Sequence changes in a computed minibinder against an HK97 gp10 family phage protein

The target was an HK97 gp10 family phage protein, and the sequence used may be a single domain of it. The binder was a minibinder of 82 residues. Mutations were tried in small groups on the best design so far, called the template, and were kept only if the prediction improved. The structures are computer models and each verdict on binding comes from a predicted score for the interface, so nothing here was measured.

Target sequence: MPIKHYEKYSEIVGEVTVKVDLSRFSEQFKRAQYELDGNVMNSMVPFMPMETGSFINVTRAHSSAVQGSGKVYAAYGPQGRFLYEGKGMVDEETGSPYARKGAKKVLVSQYGGKTNAKEYLAYTKNKHPAAQSHWFDAAKSADGDKWIKKAKQIAGGG

Starting binder sequence: SKKKKELEKKEKEAEKLADEYNKEMVEKGEPLTEEEKEEKLKKVPDPLVRAIAKIIYRILDEILPSSHLYQFIKEYDESKNQ

The predicted pose of the binder on its target:
């Protein structure tokens, strides 16, 4: 929902024109939203899988492009949702987790043939020892109170 | 000029009440009730300052509910109270 901007306000009260500047409140809310979006993205990073960092960098870049909008990407790219859910995918024809170029992938749980692919992803923990699926929920559990406290501080003028 | 400076003083006083209102509204996560507003206004002796503050409270009530920030705070607080 859009935030209304009131740089200055004027009203006639009896014979008197009253002028007050309310624009600072709208700017406080906008700044609070900007900080919240960034803090959410930053809090997710330690729980996201990191091998080369490409997935995290792409996800962060898209979140940064809309920072201040109230939108944060937990995942971006064609396989991002499956990484977030922690679910394995295979080539629908071969059952290989190493799908042929251009091949359609299906969940391991939906593959009707034999496969050695795991139904659930195992995340490398060399760089991010807390890597897991559903990293937004993990971040919220770890830092959610801090997010809200900071957002309220900024929006309330502090 | 004397009347103008007195008006500016009253406008600044009302803006300080607006700061207090905004801080309380944000901490609560929703606009204050009419009863809560009246309790705050009772403490303001100057009738013009009171009138200005009442108008400002009405305008501020439009800011918080229209924001994604409000929605997020409300949802978070509800999840903690469940």
């Amino acid at each position: 929902m859009p935030i209304k901007h009131y740089e200055k306000y004027s009203e006639i009260v009896g014979e008197v024109t009253v002028k007050v500047d309310l624009s600072r409140f709208s700017e406080q809310f906008k700044r609070a939203q900007y900080e919240l979006d960034g803090n959410v993205m930053n809090s997710m990073v330690p729980f996201m899988p990191m091998e080369t960092g490409s997935f995290i960098n792409v996800t962060r870049a898209h979140s940064s492009a809309v920072q201040g909008s109230g939108k944060v990407y937990a995942a971006y790219g064609p396989q991002g949702r499956f990484l977030y859910e922690g679910k394995g995918m295979v080539d629908e024809e071969t059952g290989s987790p190493y799908a042929r170029k251009g091949a359609k992938k299906v969940l391991v749980s939906q593959y009707g043939g034999k496969t050695n692919a795991k139904e659930y992803l195992a995340y490398t923990k060399n760089k991010h020892p807390a890597a897991q699926s559903h990293w937004f929920d993990a971040a919220k559990s770890a830092d959610g109170d801090k997010w809200i406290k900071k957002a309220k501080q900024i929006a309330g003028g502090g | 000029s004397k009347k103008k400076k007195e008006l500016e003083k009253k406008e600044k006083e009302a803006e300080k009440l607006a700061d207090e209102y905004n801080k309380e509204m944000v901490e609560k996560g929703e606009p204050l009730t009419e009863e809560e507003k009246e309790e705050k206004l009772k403490k303001v002796p100057d009738p013009l300052v009171r009138a200005i503050a009442k108008i400002i409270y009405r305008i501020l009530d439009e800011i918080l509910p229209s924001s994604h920030l409000y929605q997020f705070i409300k949802e978070y607080d509800e999840s903690k109270n469940q």

The site on the target combined a loop, Val16 to Leu22, with helical surfaces around Tyr6, Arg24 to Leu36 and Lys140 to Gly156, plus Ser69 and Gly70. It mixed greasy side chains (Phe25, Phe29, Leu36, Trp147, Ile148) with charged ones (Arg24, Asp145, Lys152). In the starting model, binder helix 1 ran past the loop, Arg24 and Phe25. Helix 3 covered Tyr6, Leu22 and Phe25, and helix 4 lay against Leu36, Ile148 and Asp145.

Trial 1 combined Asn22 to Leu, Phe72 to Ile and Tyr76 to Leu. In the template, Asn22 on helix 1 lay on target Phe25 and its side chain hydrogen-bonded to the backbone of Ala155. On helix 4, Phe72 covered Leu36, Trp147 and Ile148, while Tyr76 sat among Lys140, Gly144, Asp145 and Ile148 and hydrogen-bonded to Asp145. The predicted effect was negative. Leu22 gained Phe29 and Gly156, but Ile72 lost Trp147 and Ile148, and Leu76 kept only Lys140 and Ile148. A likely reason is that leucine cannot replace tyrosine's hydrogen bonds, although the three changes were not separated.

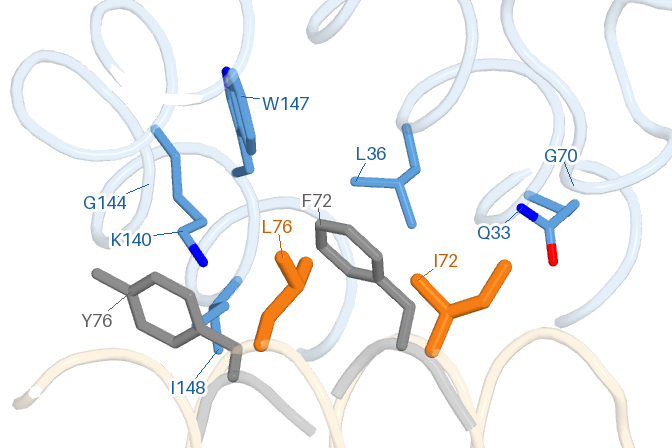
Close-up of Tyr76 to Leu and Phe72 to Ile near target Leu36, Lys140, Gly144, Trp147 and Ile148, with the old side chains gray, the new ones orange and the target blue. Throughout, dashed lines are the polar contacts of just the one model drawn; a bond that most other predictions lack is treated as absent in the text.

Trial 2 brought in Leu7 to His, Leu48 to Phe and Ile55 to Tyr. Leu7 had rested on target Val16, Leu48 on Val13, and Ile55 on Tyr9 and Glu11. The predicted effect was neutral, and the template stayed as it was. His7 still met Val16 and Phe48 added Val18, whereas Tyr55 made only faint contact with Tyr9 and Glu11, and binder Glu15 lost its hydrogen bond to the backbone of Asp21. Small gains and losses probably offset each other at this edge.

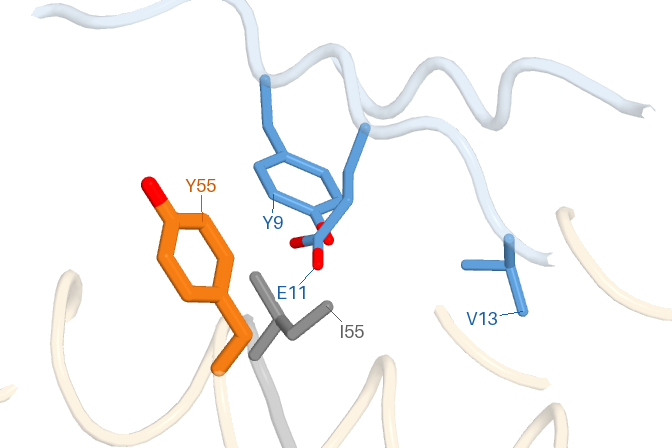
Close-up of Ile55 to Tyr beside target Tyr9, Glu11 and Val13.

Trial 3 tested Ile59 to Glu, Leu69 to Tyr and Phe72 to Leu. Ile59, on helix 3, had filled a spot between target Tyr6, Tyr9 and Leu22. Leu69 had covered Phe29, Ala32 and Leu36, with its backbone bonded to Gln33, and Phe72 had covered Leu36, Trp147 and Ile148. As a set, these mutations had a negative predicted effect. Glu59 hydrogen-bonded to Tyr6, and Tyr69 moved toward Ala151, Lys152 and Ala155, but Leu72 retained only a slight touch on Leu36. The smaller, non-aromatic Leu72 may have left Trp147 and Ile148 uncovered; the share of each change is unknown.

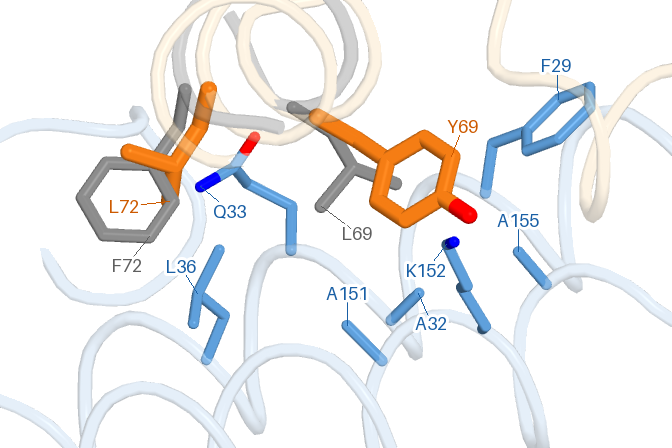
Close-up of Leu69 to Tyr and Phe72 to Leu near target Phe29, Leu36, Ala151 and Lys152.

Trial 4 paired Glu27 to Lys with Lys80 to Pro. The backbone of Glu27, on helix 1, had bonded to target Lys152, and Lys80, on helix 4, had formed a salt bridge with Asp145. The prediction moved in the negative direction. Lys27 only grazed Lys152, Pro80 only grazed Phe136, and binder Tyr76 lost its packing against Asp145. Both changes plausibly hurt the charge match, one by placing lysine near lysine and the other by removing Asp145's partner.

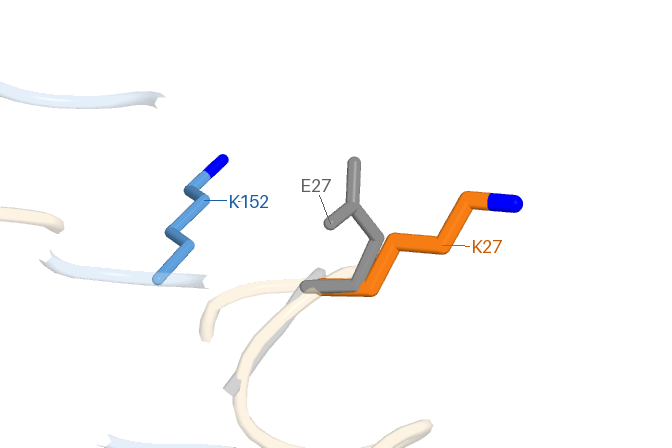
Close-up of Glu27 to Lys near target Lys152.

Trial 5 joined Glu27 to Pro with Ala51 to Val. Glu27 made its backbone bond to target Lys152, and Ala51, on helix 3, lay close to Val13 with little real contact. The predicted effect was again negative. Pro27 kept the backbone bond and Val51 settled on Val13, while binder Glu11 lost Val18 and Leu48 lost Val13. The direct contacts do not account for the result; proline's poor fit within a helix is one possible cause.

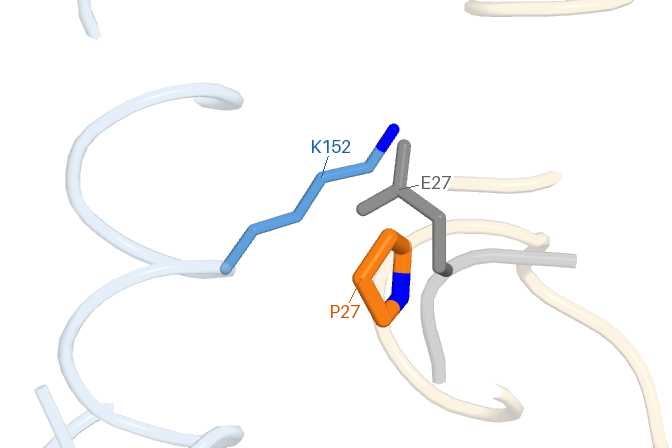
Close-up of Glu27 to Pro near target Lys152.

Trial 6 consisted of Leu64 to His and His68 to Gln. Leu64, on helix 3, had leaned on target Phe29. His68, on helix 4, had hydrogen-bonded to the backbone of Ser69 and rested on Gly70. Here the predicted effect was positive, and both mutations passed into the template. His64 stayed on Phe29, and Gln68 kept the bond to Ser69 but lost Gly70. Elsewhere, binder Ser67 reached Phe29 and Ile73 reached Ile148, while Phe72 lost Trp147. These mixed changes do not show which mutation helped.

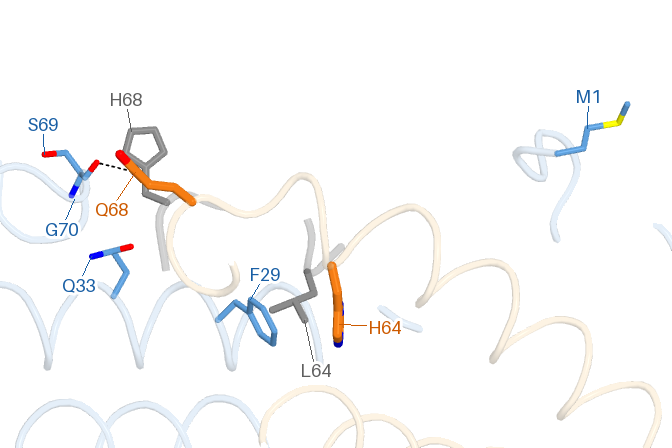
Close-up of His68 to Gln and Leu64 to His near target Phe29, Ser69 and Gly70.

Trial 7 put Asp19 to Glu together with Leu48 to Val. Asp19, on helix 1, held a salt bridge with target Arg24, and Leu48 sat on Val13. Predicted binding was essentially unchanged, a neutral effect, so neither mutation was kept. Glu19 preserved the salt bridge and also lay along Arg24, whereas Val48 had no steady contact. Keeping the negative charge opposite Arg24 probably explains why so little changed.

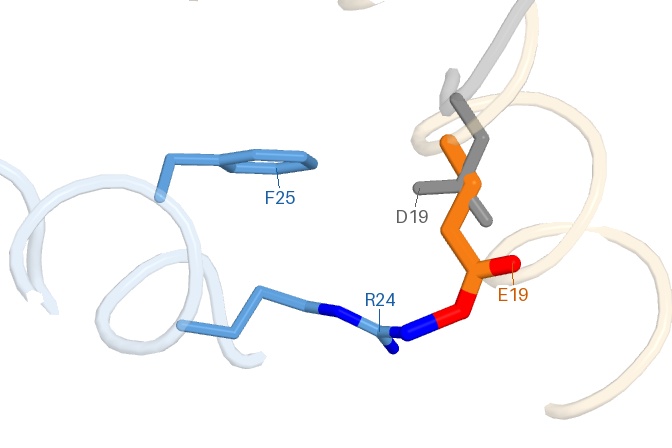
Close-up of Asp19 to Glu beside target Arg24 and Phe25.

Trial 8 grouped Asn22 to Thr, His64 to Ile and Tyr70 to Lys. Asn22 lay on target Phe25 and bonded to the backbone of Ala155, His64 lay on Phe29, and Tyr70 only brushed Phe29. The predicted effect was strongly negative, and the binder shifted in the model. Thr22 touched Phe25 and Phe29 without the bond to Ala155, Ile64 remained on Phe29, and Lys70 had no steady contact. Loss of the Asn22 hydrogen bond may have contributed, but the trial does not isolate it.

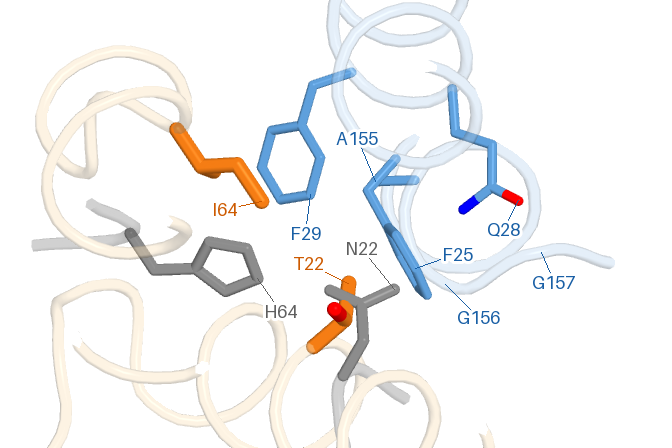
Close-up of Asn22 to Thr and His64 to Ile near target Phe25, Phe29, Ala155 and Gly156.

Trial 9 carried Ile56 to Val, Arg58 to Ser and Lys80 to Leu. Ile56, on helix 3, had packed against target Val20 and Leu22; Arg58 had no steady contact; Lys80 paired with Asp145. A strongly negative effect was predicted, with another shift of the binder. Val56 kept Leu22 alone, Ser58 still touched nothing steadily, and Leu80 ended up against target Arg81 and Tyr84. Leucine has no charge to offer Asp145, which is a reasonable partial explanation.

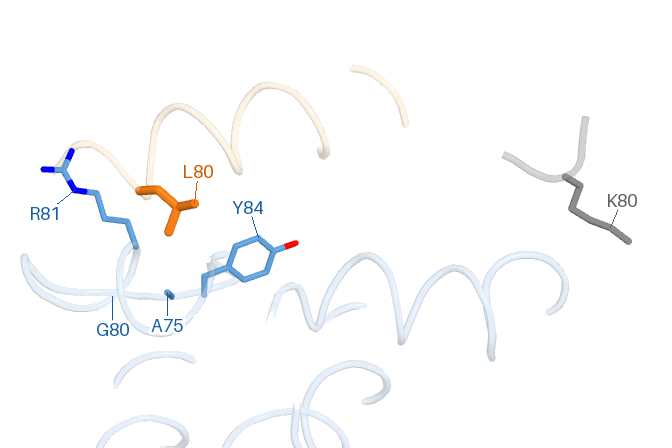
Close-up of Lys80 to Leu near target Ala75, Gly80, Arg81 and Tyr84, with the old binder laid onto the new pose.

Trial 10 included Glu11 to Asn, Arg58 to Val and Glu62 to Tyr. Glu11, on helix 1, packed along target Val18 and Lys19 and hydrogen-bonded to the backbone of Lys19. Arg58 was out of steady contact, and Glu62 sat loosely near Met1 and Pro2. The predicted effect was strongly negative. Asn11 kept only weak contact with Val18 and Lys19, and neither Val58 nor Tyr62 found a steady partner. Asparagine is shorter and uncharged, so it probably served this lysine-bearing loop less well.

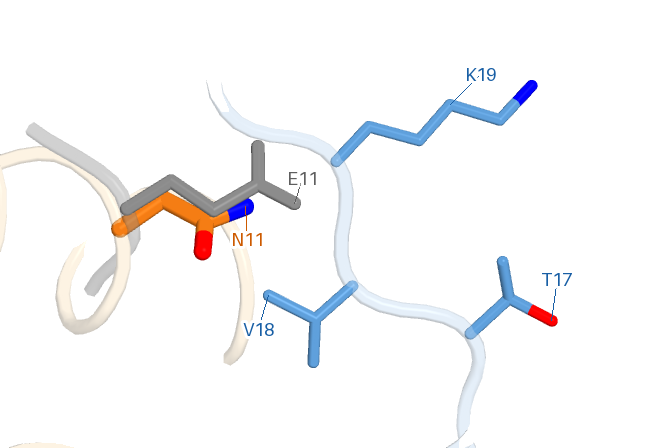
Close-up of Glu11 to Asn near target Thr17, Val18 and Lys19.

Trial 11 introduced Ile63 to Leu, His64 to Leu and Ile73 to Trp. Ile63 had lightly met target Tyr6, His64 lay on Phe29, and Ile73, on helix 4, covered Ile148, Ala151 and Lys152. The outcome was neutral by prediction, and the template was retained. Leu63 gained Phe25 and Phe29, Leu64 held Phe29, and Trp73 kept all three of its neighbors. Binder Glu27 and Asp77, however, lost their salt bridges with Lys152, which may have offset the added greasy contact.

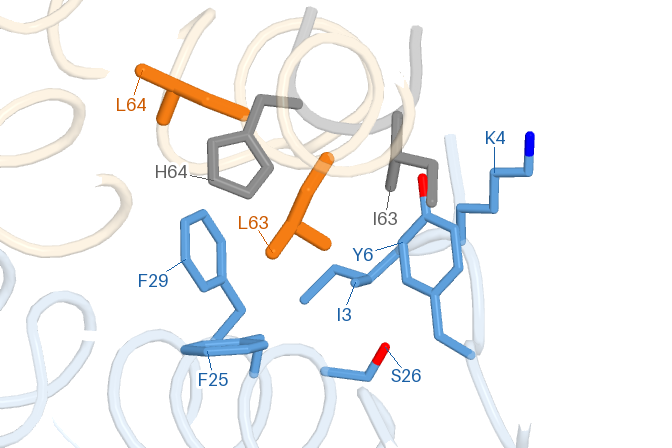
Close-up of Ile63 to Leu and His64 to Leu near target Tyr6, Phe25 and Phe29.

Trial 12 made Glu27 to Lys, Ile73 to Gly and Asp77 to Gly. Glu27 and Asp77 each formed a salt bridge with target Lys152, and Ile73 covered Ile148, Ala151 and Lys152. The predicted effect was strongly negative, and the binder moved. Lys27 hardly met Lys152, Gly73 lay loosely near Gly70, and Gly77 near Ala74. The set removed two negative charges facing Lys152 and a greasy side chain between them, and these losses probably acted together.

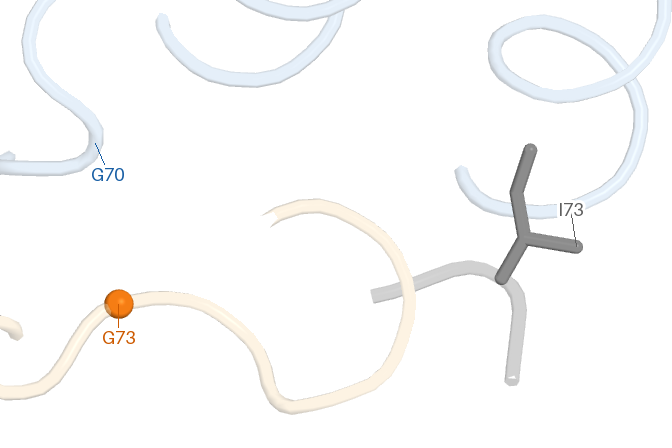
Close-up of Ile73 to Gly near target Gly70, with the old binder laid onto the new pose.

Trial 13 coupled Ile52 to Leu with Ile73 to Asn. Ile52, on helix 3, rested on target Val18, and Ile73 on Ile148, Ala151 and Lys152. Once more the predicted effect was strongly negative, with a shifted pose. Leu52 stayed on Val18. Asn73 instead bonded to the backbone of Gly70, met Lys71 and formed a backbone-to-backbone bond with Val72. Polar asparagine is a poor stand-in for isoleucine against Ile148 and Ala151, which likely mattered.

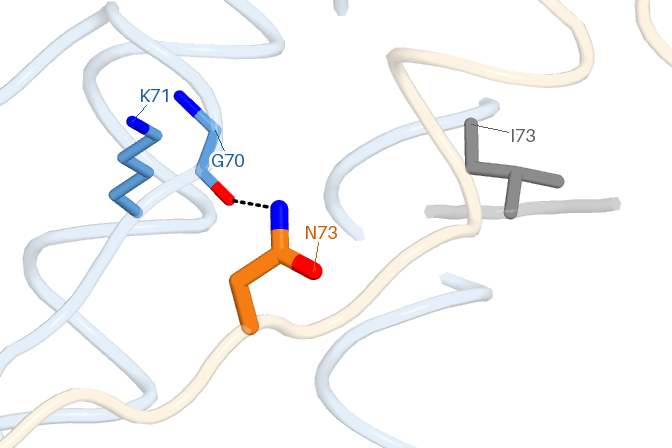
Close-up of Ile73 to Asn near target Gly70 and Lys71, with the old binder laid onto the new pose.

Trial 14 assembled Pro65 to Lys, Ile73 to Val and Asp77 to Asn. Pro65, on helix 3, had no steady contact; Ile73 covered target Ile148, Ala151 and Lys152; Asp77 was salt-bridged to Lys152. The predicted effect was positive, and all three mutations joined the template. Val73 kept Ile148 and Lys152, while Lys65 and Asn77 had no steady contact. Binder Val26 gained Gly156, Ile63 gained Phe29, and the backbone of Leu69 regained its bond to Gln33, but Glu27 lost its salt bridge. The contacts do not clearly explain the gain or assign it to one mutation.

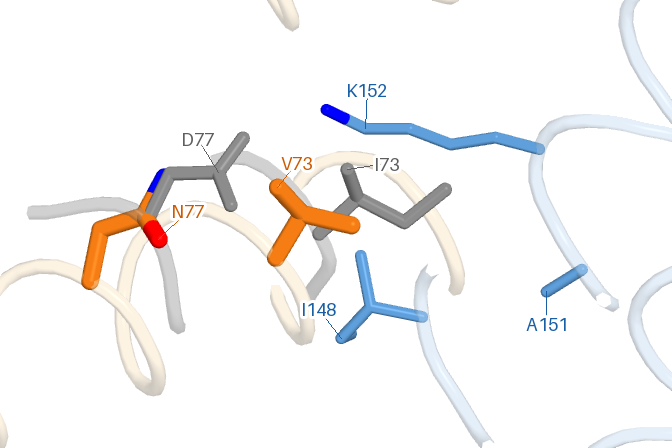
Close-up of Ile73 to Val and Asp77 to Asn near target Ile148, Ala151 and Lys152.

Trial 15 changed Tyr76 to Asn and Lys80 to Asn. Tyr76 nestled among target Lys140, Gly144, Asp145 and Ile148 with hydrogen bonds to Asp145, and Lys80 was salt-bridged to the same aspartate. A strongly negative effect was predicted. Asn76 now lay against Arg81 and Tyr84, Asn80 had no steady contact, and binder Leu69 lost Phe29 and Ala151. Asparagine supplies neither the aromatic ring nor the positive charge, a likely cause of the lost hold on Asp145.

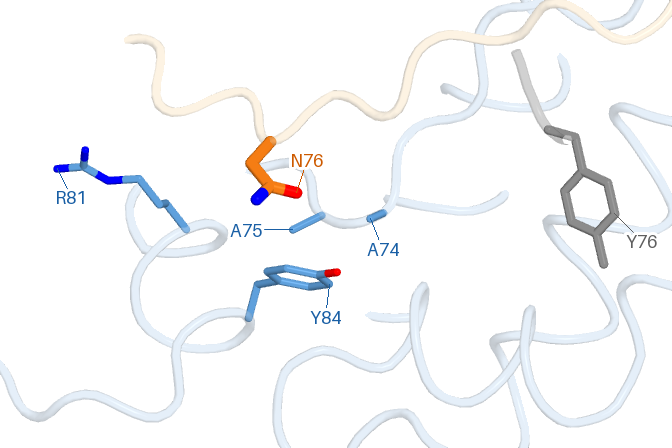
Close-up of Tyr76 to Asn near target Ala74, Ala75, Arg81 and Tyr84, with the old binder laid onto the new pose.

Trial 16 consisted of Glu15 to Arg, Leu60 to Phe and Phe72 to Leu. Glu15, on helix 1, lay loosely near target Val20, Asp21 and Arg24; Leu60, on helix 3, packed against Phe25; Phe72 covered Leu36, Trp147 and Ile148. The predicted effect was strongly negative, and the model gave no reliable placement of the binder, so the new contacts cannot be read. Arginine near Arg24 would be expected to repel it, but the contribution of each mutation remains open.

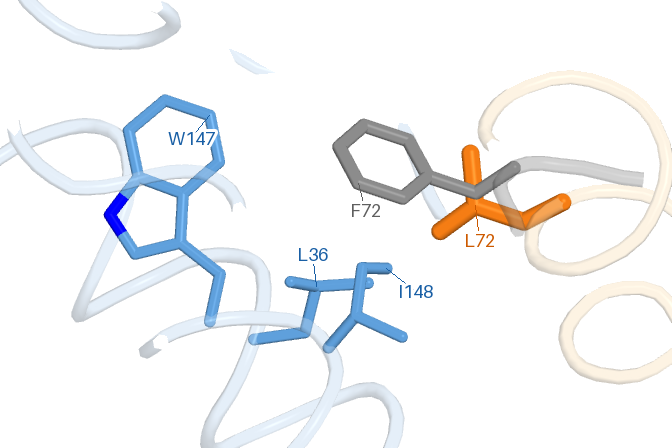
Close-up of Phe72 to Leu near target Leu36, Trp147 and Ile148.

Trial 17 took up Glu15 to Gln and Asp19 to Glu. Glu15 had its loose contacts with target Val20, Asp21 and Arg24, and Asp19 its salt bridge with Arg24. The predicted effect was neutral, leaving the template unchanged. The side chain of Gln15 hydrogen-bonded to the backbone of Asp21, and Glu19 kept the salt bridge while adding contact with Phe25. Polarity at 15 and negative charge at 19 were both maintained, which fits the small change.

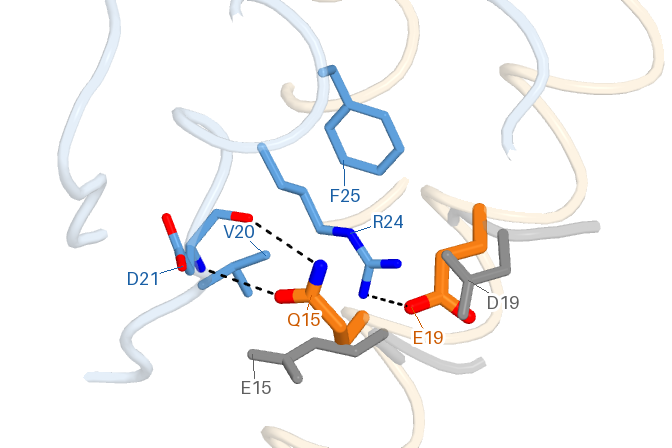
Close-up of Asp19 to Glu and Glu15 to Gln near target Val20, Asp21, Arg24 and Phe25.

Trial 18 contained Glu15 to Leu, Leu60 to Gln and Tyr76 to Asp. Glu15 was near target Val20, Asp21 and Arg24, Leu60 was on Phe25, and Tyr76 was bonded to Asp145. The predicted effect was strongly negative, and the pose shifted. Leu15 and Gln60 made only light contacts, Asp76 made none that were steady, and binder Lys80 lost its salt bridge with Asp145. An aspartate placed toward Asp145 would be expected to repel it, though the other two changes may also have contributed.

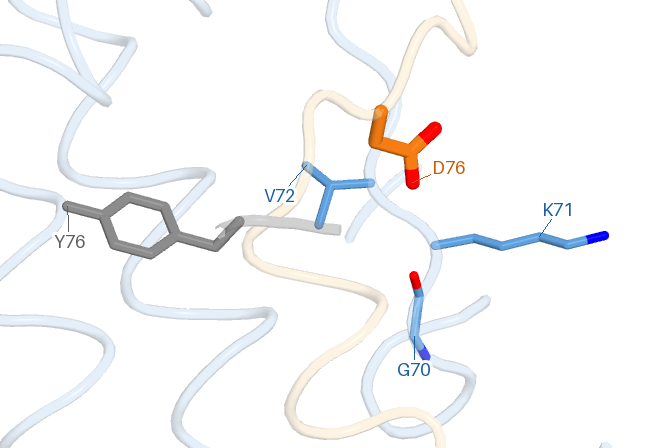
Close-up of Tyr76 to Asp near target Gly70, Lys71 and Val72, with the old binder laid onto the new pose.

The best design overall was the template from trial 14, which carried Leu64 to His, Pro65 to Lys, His68 to Gln, Ile73 to Val and Asp77 to Asn. Compared with the starting design, the predicted effect was strongly positive, and its modelled interface was confident.

Final binder sequence: SKKKKELEKKEKEAEKLADEYNKEMVEKGEPLTEEEKEEKLKKVPDPLVRAIAKIIYRILDEIHKSSQLYQFVKEYNESKNQ

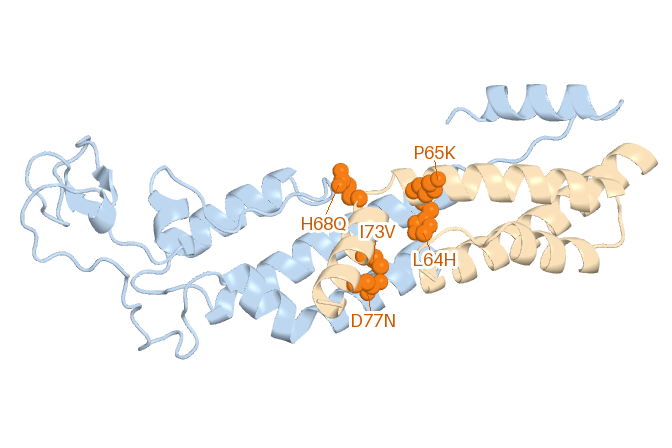
The whole final complex, with the target pale blue, the binder pale orange and the side chains that differ from the start shown as orange spheres.

Taken together, the predictions favor a binder that grips both ends of this site. On helix 4, they favor tyrosine at 76 and lysine at 80 facing target Asp145, and an aromatic phenylalanine at 72 over Leu36, Trp147 and Ile148. Every replacement tried at these three positions fell in a negative trial, though always alongside other mutations. Position 73 seems to need a greasy side chain against Ile148: valine was carried forward and tryptophan was neutral, while glycine and asparagine appeared in strongly negative sets. On helix 1, a negative charge at 19 suits Arg24, with aspartate and glutamate about equal. Asparagine at 22, which can bond to the backbone of Ala155, and glutamate at 11, beside Lys19, also look worth keeping. Position 15 tolerated glutamine. On helix 3, greasy residues at 56, 59 and 60 cover Leu22, Tyr6 and Phe25, while position 64 accepted either histidine or leucine against Phe29. The edge positions 7 and 48 appeared more forgiving. What to avoid, by these predictions, is lysine or proline at 27, near Lys152, an acidic residue at 76, facing Asp145, and small or polar replacements where helix 4 meets Ile148. Because the mutations were always tested in groups, these remain preferences to test one at a time.